User: The target is an endodeoxyribonuclease of the RusA family.

Target sequence: MGAGRVFTMHIYKLPLPPSLNRIWRAVNGGVKLSKDARAWNAKAAAALPTGRVVTLKGRLRVTIFVHGPLKLKAVAFDIGNREKILCDLLTKQRVWEDDSQIDELLIFRGACEGQGFVVVQIEELT

Starting minibinder: DENEVALKVARFMLEARQKRTGDKEEFLEQGQLMYNVYKKQGKSDEWLEKFKKIALEVAKKYDQ

Backbone model:
């Protein structure tokens, strides 16, 4: 009996992305990535596994667990506003081809831990 | 420590998945996929055994 479909699953633990209002800064003649955004990009890229990761080309379910830092345990901080820089990084690192592959995006508030982090679970839907 | 934090996170992920998965068999298959990912990432046999125990504990929700 073909009881279940085999689908691929990937799980990455990455540093907590900066909020959207900290990603860009205005400069003469346009905008550029903030220092916080550049530092996060470098740390997050280094946290992804090297080699052997096949670029995903199918339709995706992306689940993001947002674990805030312990210092924010008593504050109901926004779990949104961090997914854009996260997805841009995963695209740049060729984890998938393009954000348009995402058919289901779920974001959950996790328990506050340490300095904060996210866990990204990626599933191919067919 | 880091391994215990990882187990707490894994439990949260399994609990969130259980609430969205109506079928016990499907949930257990998803848990097996998670197990395989963690094994490939180098989690110890001891950690993986604790993960499996947590998945089975969460799966008991379907029996209620």
């Amino acid at each position: 009996m073909g009881a279940g479909r085999v689908f691929t699953m990937h799980i990455y633990k990455l540093p907590l992305p900066p909020s959207l209002n900290r990603i860009w800064r205005a400069v003469n003649g346009g905008v550029k990535l903030s220092k916080d955004a550049r530092a996060w990009n470098a740390k997050a890229a280094a946290a992804l596994p090297t080699g052997r990761v096949v670029t995903l080309k199918g339709r995706l379910r992306v689940t993001i667990f947002v674990h805030g830092p312990l210092k924010l345990k008593a504050v109901a901080f926004d779990i949104g506003n961090r997914e854009k820089i996260l997805c841009d990084l995963l695209t740049k690192q060729r984890v998938w081809e393009d954000d348009s592959q995402i058919d289901e995006l779920l974001i959950f508030r996790g328990a506050c831990e340490g300095q904060g982090f996210v866990v990204v679970q990626i599933e191919e839907l067919t | 420590d880091e391994n215990e934090v990882a187990l707490k996170v894994a439990r949260f992920m399994l609990e969130a998945r259980q609430k969205r998965t109506g079928d016990k068999e499907e949930f257990l298959e998803q848990g097996q996929l998670m197990y395989n990912v963690y094994k490939k990432q180098g989690k110890s046999d001891e950690w993986l055994e604790k993960f499996k125990k947590i998945a089975l504990e969460v799966a008991k929700k379907y029996d209620q």

Model: All structures and binding effects here are predictions from modelled interfaces, not measurements.

User: With the starting design as the template, what do M34L and Q41A do?

Model: The predicted effect is strongly negative. On the binder's second helix, M34 lies against target M9 and I11, while Q41 hydrogen-bonds to the backbone of I11. Leucine is less flexible than methionine, and alanine cannot make that side-chain bond. The variant has no reliable pose, so either edit could be responsible.

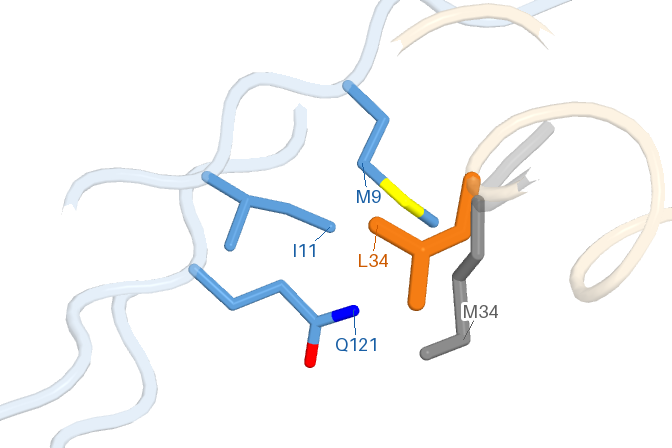
M34L is overlaid on the template's pose near target M9, I11 and Q121, with the old side chain gray, the new one orange and target residues blue. The close-ups each come from a single predicted structure, whose polar contacts are dashed; the text goes by what most predictions agree on, which may be fewer bonds.

User: What about V9W with L33I?

Model: This pair is expected to reduce affinity sharply. Binder V9, on the first helix, fits against target H67 and F117, and binder L33 meets target F7 and M9. Tryptophan may be too large for a valine's space, and isoleucine branches differently from leucine, but no dependable pose shows which matters.

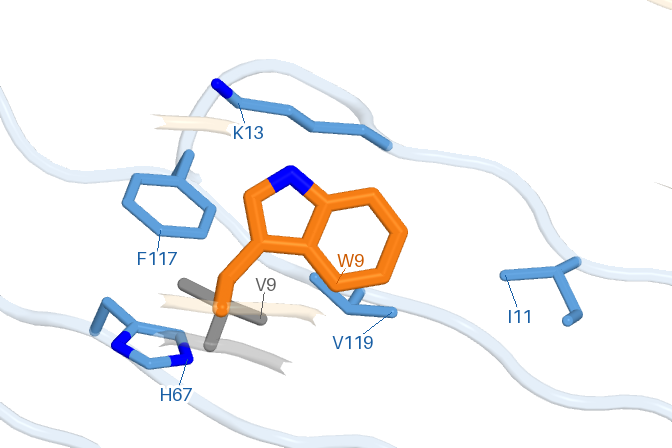
V9W is shown among target I11, K13, H67, F117 and V119.

User: How does F12H with M13F fare?

Model: It comes out far behind in the prediction, with its placement uncertain. Binder F12 rests on target F65, R109 and G110, while binder M13 reaches target I11, F65, V119 and Q121. Histidine offers a smaller, more polar ring, and a rigid phenylalanine may not fit where methionine bends.

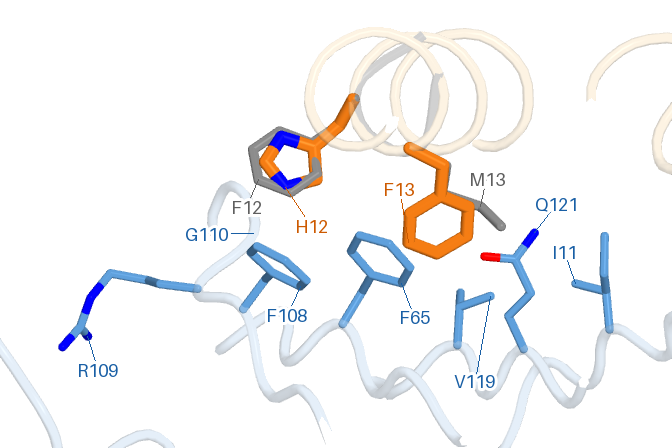
M13F and F12H are overlaid on the template's pose near target I11, F65, R109 and V119.

User: And K8P with M13L?

Model: These edits are predicted to impair binding severely, and no clear pose emerges. Binder K8 only grazes target E113, but proline lacks a backbone NH and could distort the first helix. Leucine may also lack the reach of M13 toward target I11 and F65.

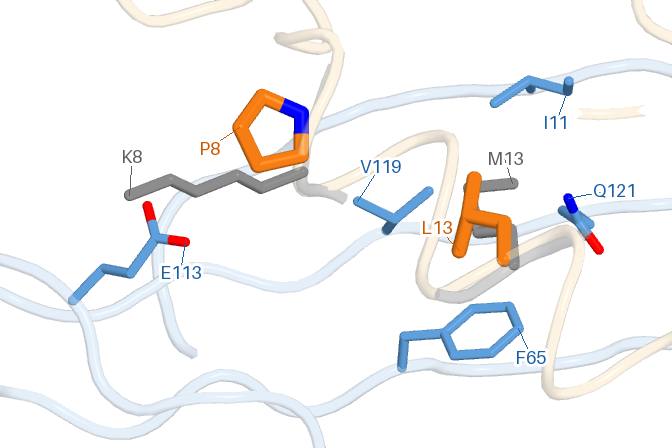
M13L and K8P appear with target I11, F65, E113, V119 and Q121.

User: What happens with M13Q and R17N?

Model: The predicted effect is negative and large. Binder R17 forms a salt bridge with target E123 and a hydrogen bond to target Q121, despite the like charge of target R61 nearby. Asparagine is short and neutral, while glutamine puts a polar amide into the mostly hydrophobic surroundings of binder M13. Without a trustworthy pose, both explanations are inferences.

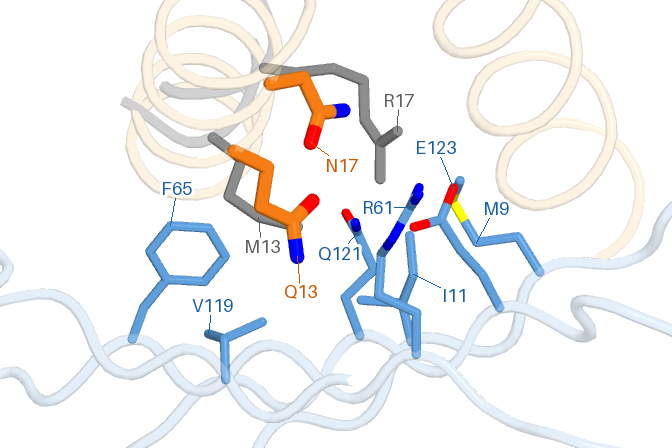
M13Q and R17N are shown with target I11, R61, F65, Q121 and E123.

User: What do A16V and Q30T do?

Model: They are predicted to improve binding, and both enter the template. On the first helix, A16 touches target F108, whereas V16 keeps that contact and also reaches target F65. Binder position 30 only brushes target M9 before and after. Fuller packing against the aromatic rings is the likelier explanation, although no variant separates the edits.

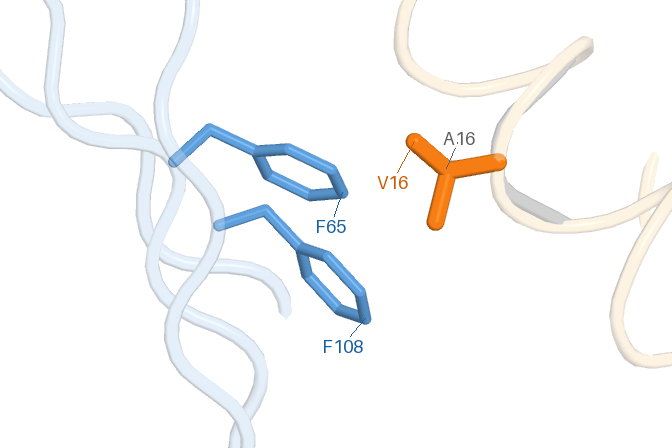
A16V is shown beside target F65 and F108.

User: How about R20K and E29D?

Model: The variant comes out far behind the new template in the prediction and cannot be placed reliably. Binder R20 lies along target L106 and F108, while binder E29 has no lasting target contact. Both edits preserve charge, so shape may matter: lysine lacks the flat guanidinium group that arginine can lay against such a surface.

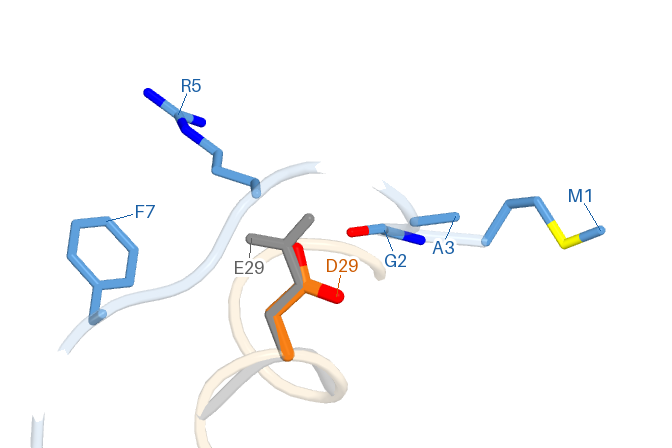
E29D is overlaid on the template's pose near target M1, G2, A3, R5 and F7.

User: What follows from E25V with V37Y?

Model: Together they are expected to reduce affinity greatly. Binder E25 makes no consistent target contact, but V37, on the same helix, sits against target M9 and I11. A bulky tyrosine could push that helix away, although the variant's pose is too uncertain to confirm it.

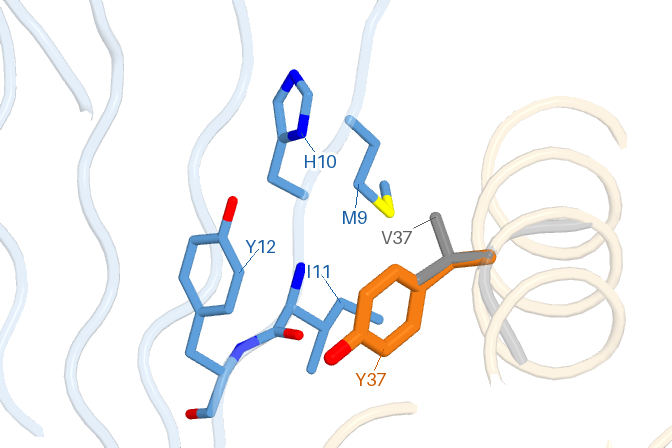
V37Y is overlaid on the template's pose beside target M9, H10, I11 and Y12.

User: And R17L with Q41L?

Model: The predicted effect is heavily negative, with no settled pose. Leucine can reproduce neither the bonds from binder R17 to target Q121 and E123 nor the one from binder Q41 to the backbone of target I11. Added hydrophobic surface probably does not compensate for leaving those polar groups without partners.

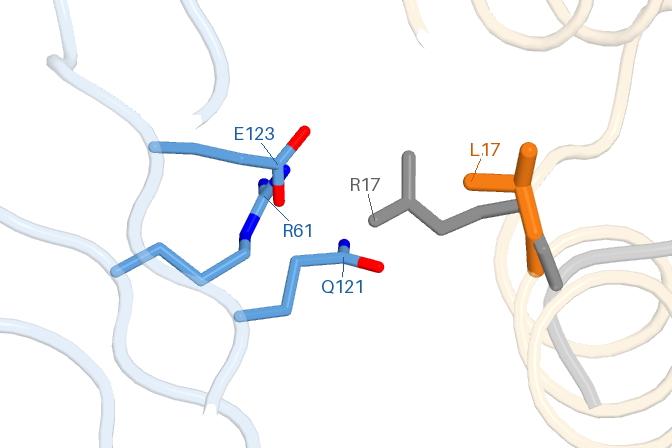
R17L appears with target R61, Q121 and E123.

User: What about E4F and K8R?

Model: This variant comes out ahead in the prediction and becomes the template. Binder K8 by now forms a salt bridge with target E113, and R8 keeps it. Position 4, in the binder's opening loop, has no steady partner as either residue. Arginine may pair better with the carboxylate, but the contacts do not explain the gain.

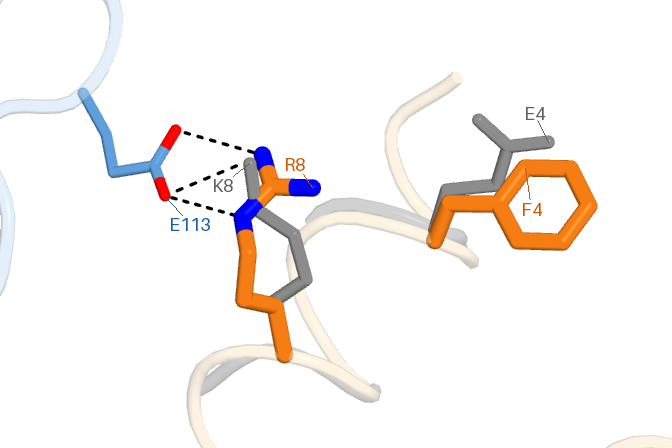
K8R and E4F are shown with target E113.

User: How do V5T and M34F fare?

Model: They are predicted to impair binding badly. Binder V5 contacts target E113 and F117, and threonine replaces one of its methyl groups with a hydroxyl. At binder position 34, a stiff ring may crowd target M9 and I11, where methionine can adapt. No credible pose distinguishes these possibilities.

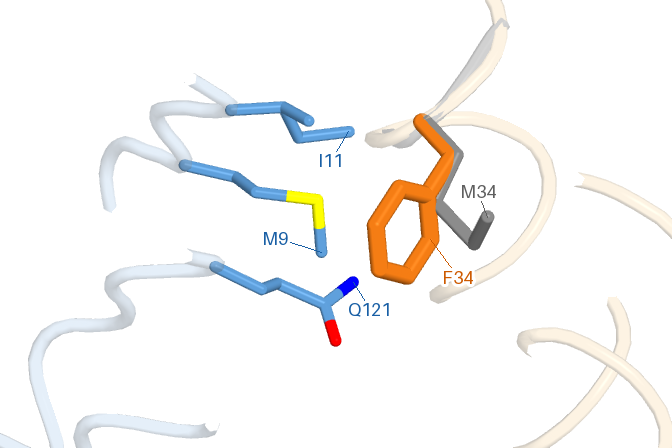
M34F is overlaid on the template's pose near target M9, I11 and Q121.

User: What does F12Y with Q41N do?

Model: It is expected to reduce affinity steeply, leaving the pose unresolved. In the template, F12 nestles among target F65, F108, R109 and G110, where an extra hydroxyl may find no room. Asparagine keeps the amide of binder Q41 but is one carbon shorter, perhaps too short to reach the backbone of target I11.

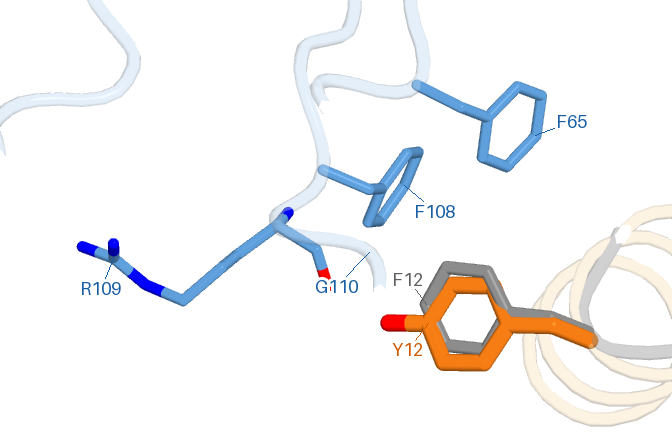
F12Y is overlaid on the template's pose among target F65, F108, R109 and G110.

User: And V9L with Y38L?

Model: That pair falls far behind in the prediction and lacks a convincing pose. Leucine adds bulk where binder V9 meets target H67 and F117, and it replaces the ring that binder Y38 sets against target I11. Hydrophobic character alone seems insufficient at one or both sites.

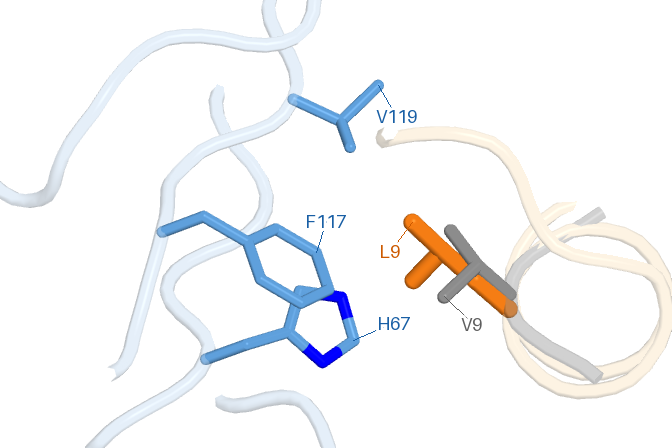
V9L is overlaid on the template's pose near target H67, F117 and V119.

User: What happens with R8E and Y38A?

Model: The predicted effect is strongly negative. Glutamate at binder position 8 would turn the salt bridge with target E113 into a repulsion, and alanine at 38 removes most of the side chain that meets target I11. Either could explain why the binder has no well-defined placement.

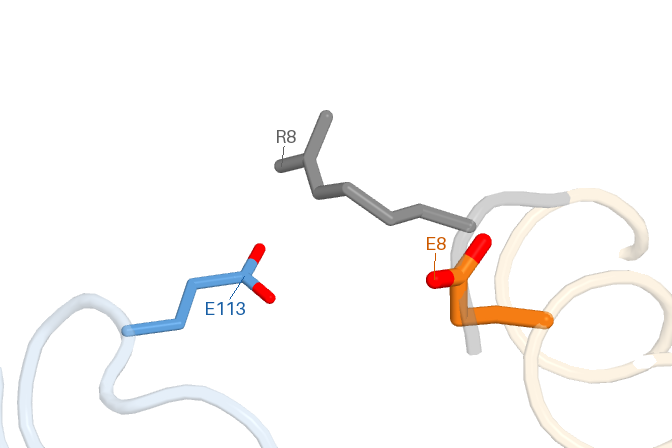
R8E is shown with target E113.

User: How about Y38F and K43Y?

Model: These edits are expected to enhance affinity, and both join the template. Binder F38 still rests on target I11, so that contact does not need the hydroxyl. Binder loop position 43 has no steady target contact either way. Elsewhere, binder E2 and F4 gain backbone hydrogen bonds to target K13, binder N3 meets target A47, and binder V5 leaves target E113 and F117. This shift in the opening loop may contribute, but it cannot be assigned to either edit.

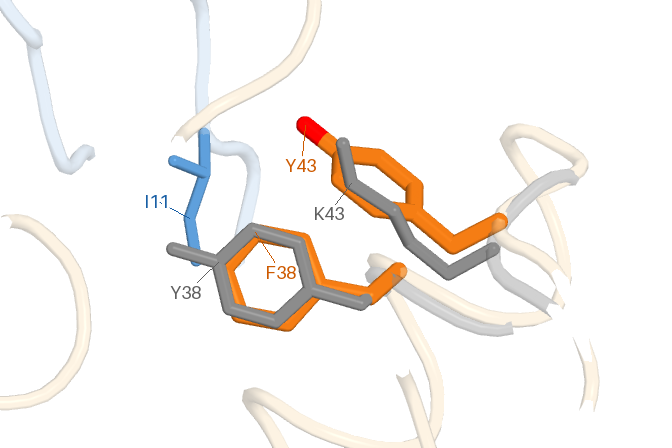
Y38F and K43Y appear with target I11.

User: What do F4G and F38T do?

Model: They are predicted to impair binding greatly, with no reliable pose. Binder F4 bonds to target K13 through the backbone, which glycine could also do, but added flexibility may loosen the loop. Threonine at binder position 38 offers target I11 much less nonpolar surface than a ring.

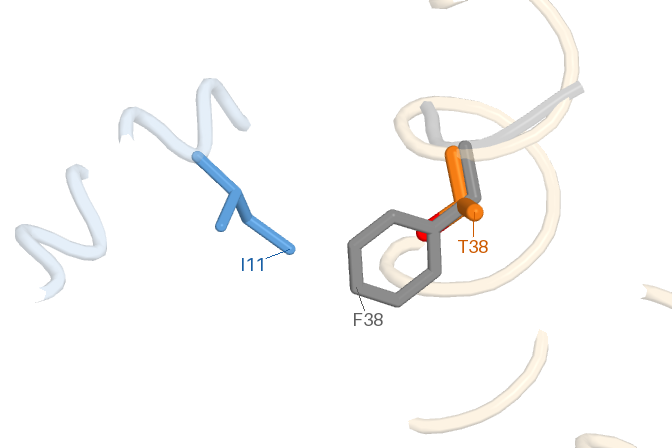
F38T is overlaid on the template's pose beside target I11.

User: And R17G with M34I?

Model: The variant comes out far behind in the prediction, and its position is unclear. Glycine removes the binder side chain that bonds to target Q121 and E123, and may weaken the first helix. Isoleucine, branched near the backbone, may fit target M9 and I11 less well than methionine.

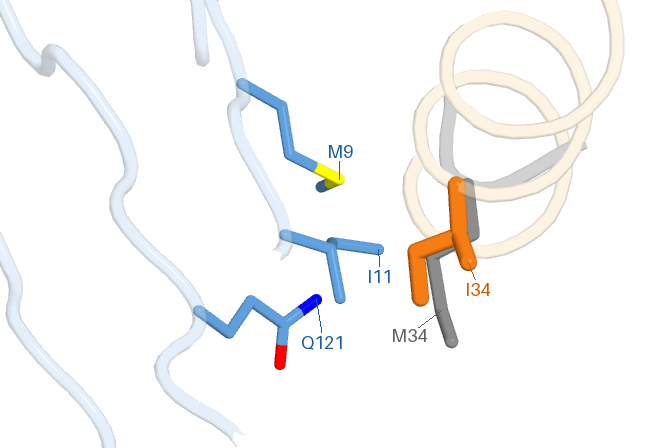
M34I is overlaid on the template's pose near target M9, I11 and Q121.

User: What about E2R and F38V?

Model: The predicted effect is negative. Binder position 2 loses its backbone hydrogen bond to target K13, possibly because arginine brings a like charge. Binder V38 only skims target I11, suggesting that valine is too short. Binder L33 gains a contact with target F7, apparently too little to compensate.

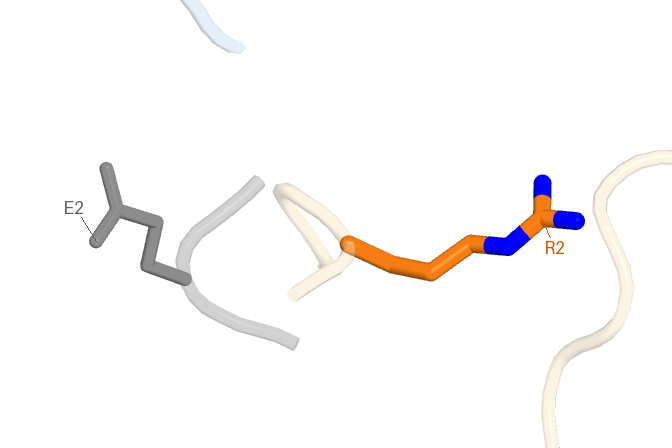
E2R is shown with the template laid onto the variant's pose and no target residue close enough to draw.

User: How does M13L with F38W fare?

Model: It is expected to reduce affinity sharply and gives no dependable pose. Leucine may disturb the fit of binder M13 among target I11, F65, V119 and Q121, while tryptophan may be too large beside I11. Every variant that replaces M13 falls far behind, though always with a second edit present.

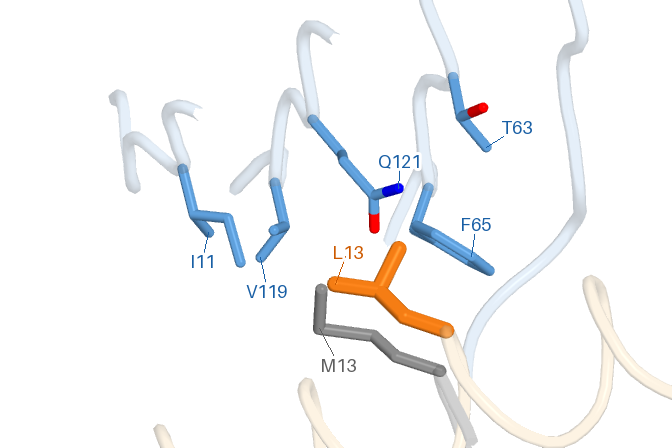
M13L is shown among target I11, T63, F65, V119 and Q121.

User: Which design is best overall?

Model: The template carrying E4F, K8R, A16V, Q30T, Y38F and K43Y comes out far ahead of the start in the prediction, with a confidently modelled interface.

Its sequence is: DENFVALRVARFMLEVRQKRTGDKEEFLETGQLMYNVFKKQGYSDEWLEKFKKIALEVAKKYDQ

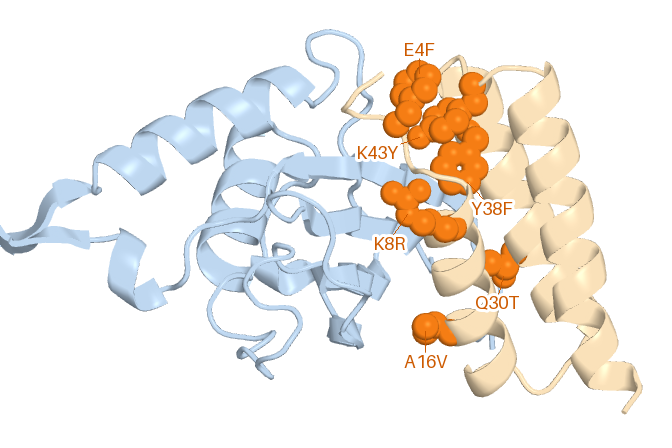
The final complex shows the target in pale blue and the binder in pale orange, with side chains that differ from the start as orange spheres.

User: What does this target want from a binder?

Model: The predictions favor closely fitted hydrophobic side chains on two helices, flanked by polar bonds. Because the edits come in pairs, preferences at single positions are inferences.

On the binder's first helix, they favor compact V9 against target H67 and F117, and aromatic F12, flexible M13 and small, nonpolar V16 around target F65. Arginines suit binder positions 8 and 17, pairing with target E113 and E123, and position 20, lying along target L106 and F108.

On the second helix, they favor nonpolar L33, M34, V37 and F38 over the patch around target M9 and I11, with binder Q41 long enough to bond to the backbone there. The opening loop adds backbone bonds to target K13.

The predictions argue against extra bulk at binder positions 9 and 37, replacing the methionines at 13 and 34, small side chains or tryptophan at 38, proline or negative charge at 8, and giving up the polar bonds at 17 and 41.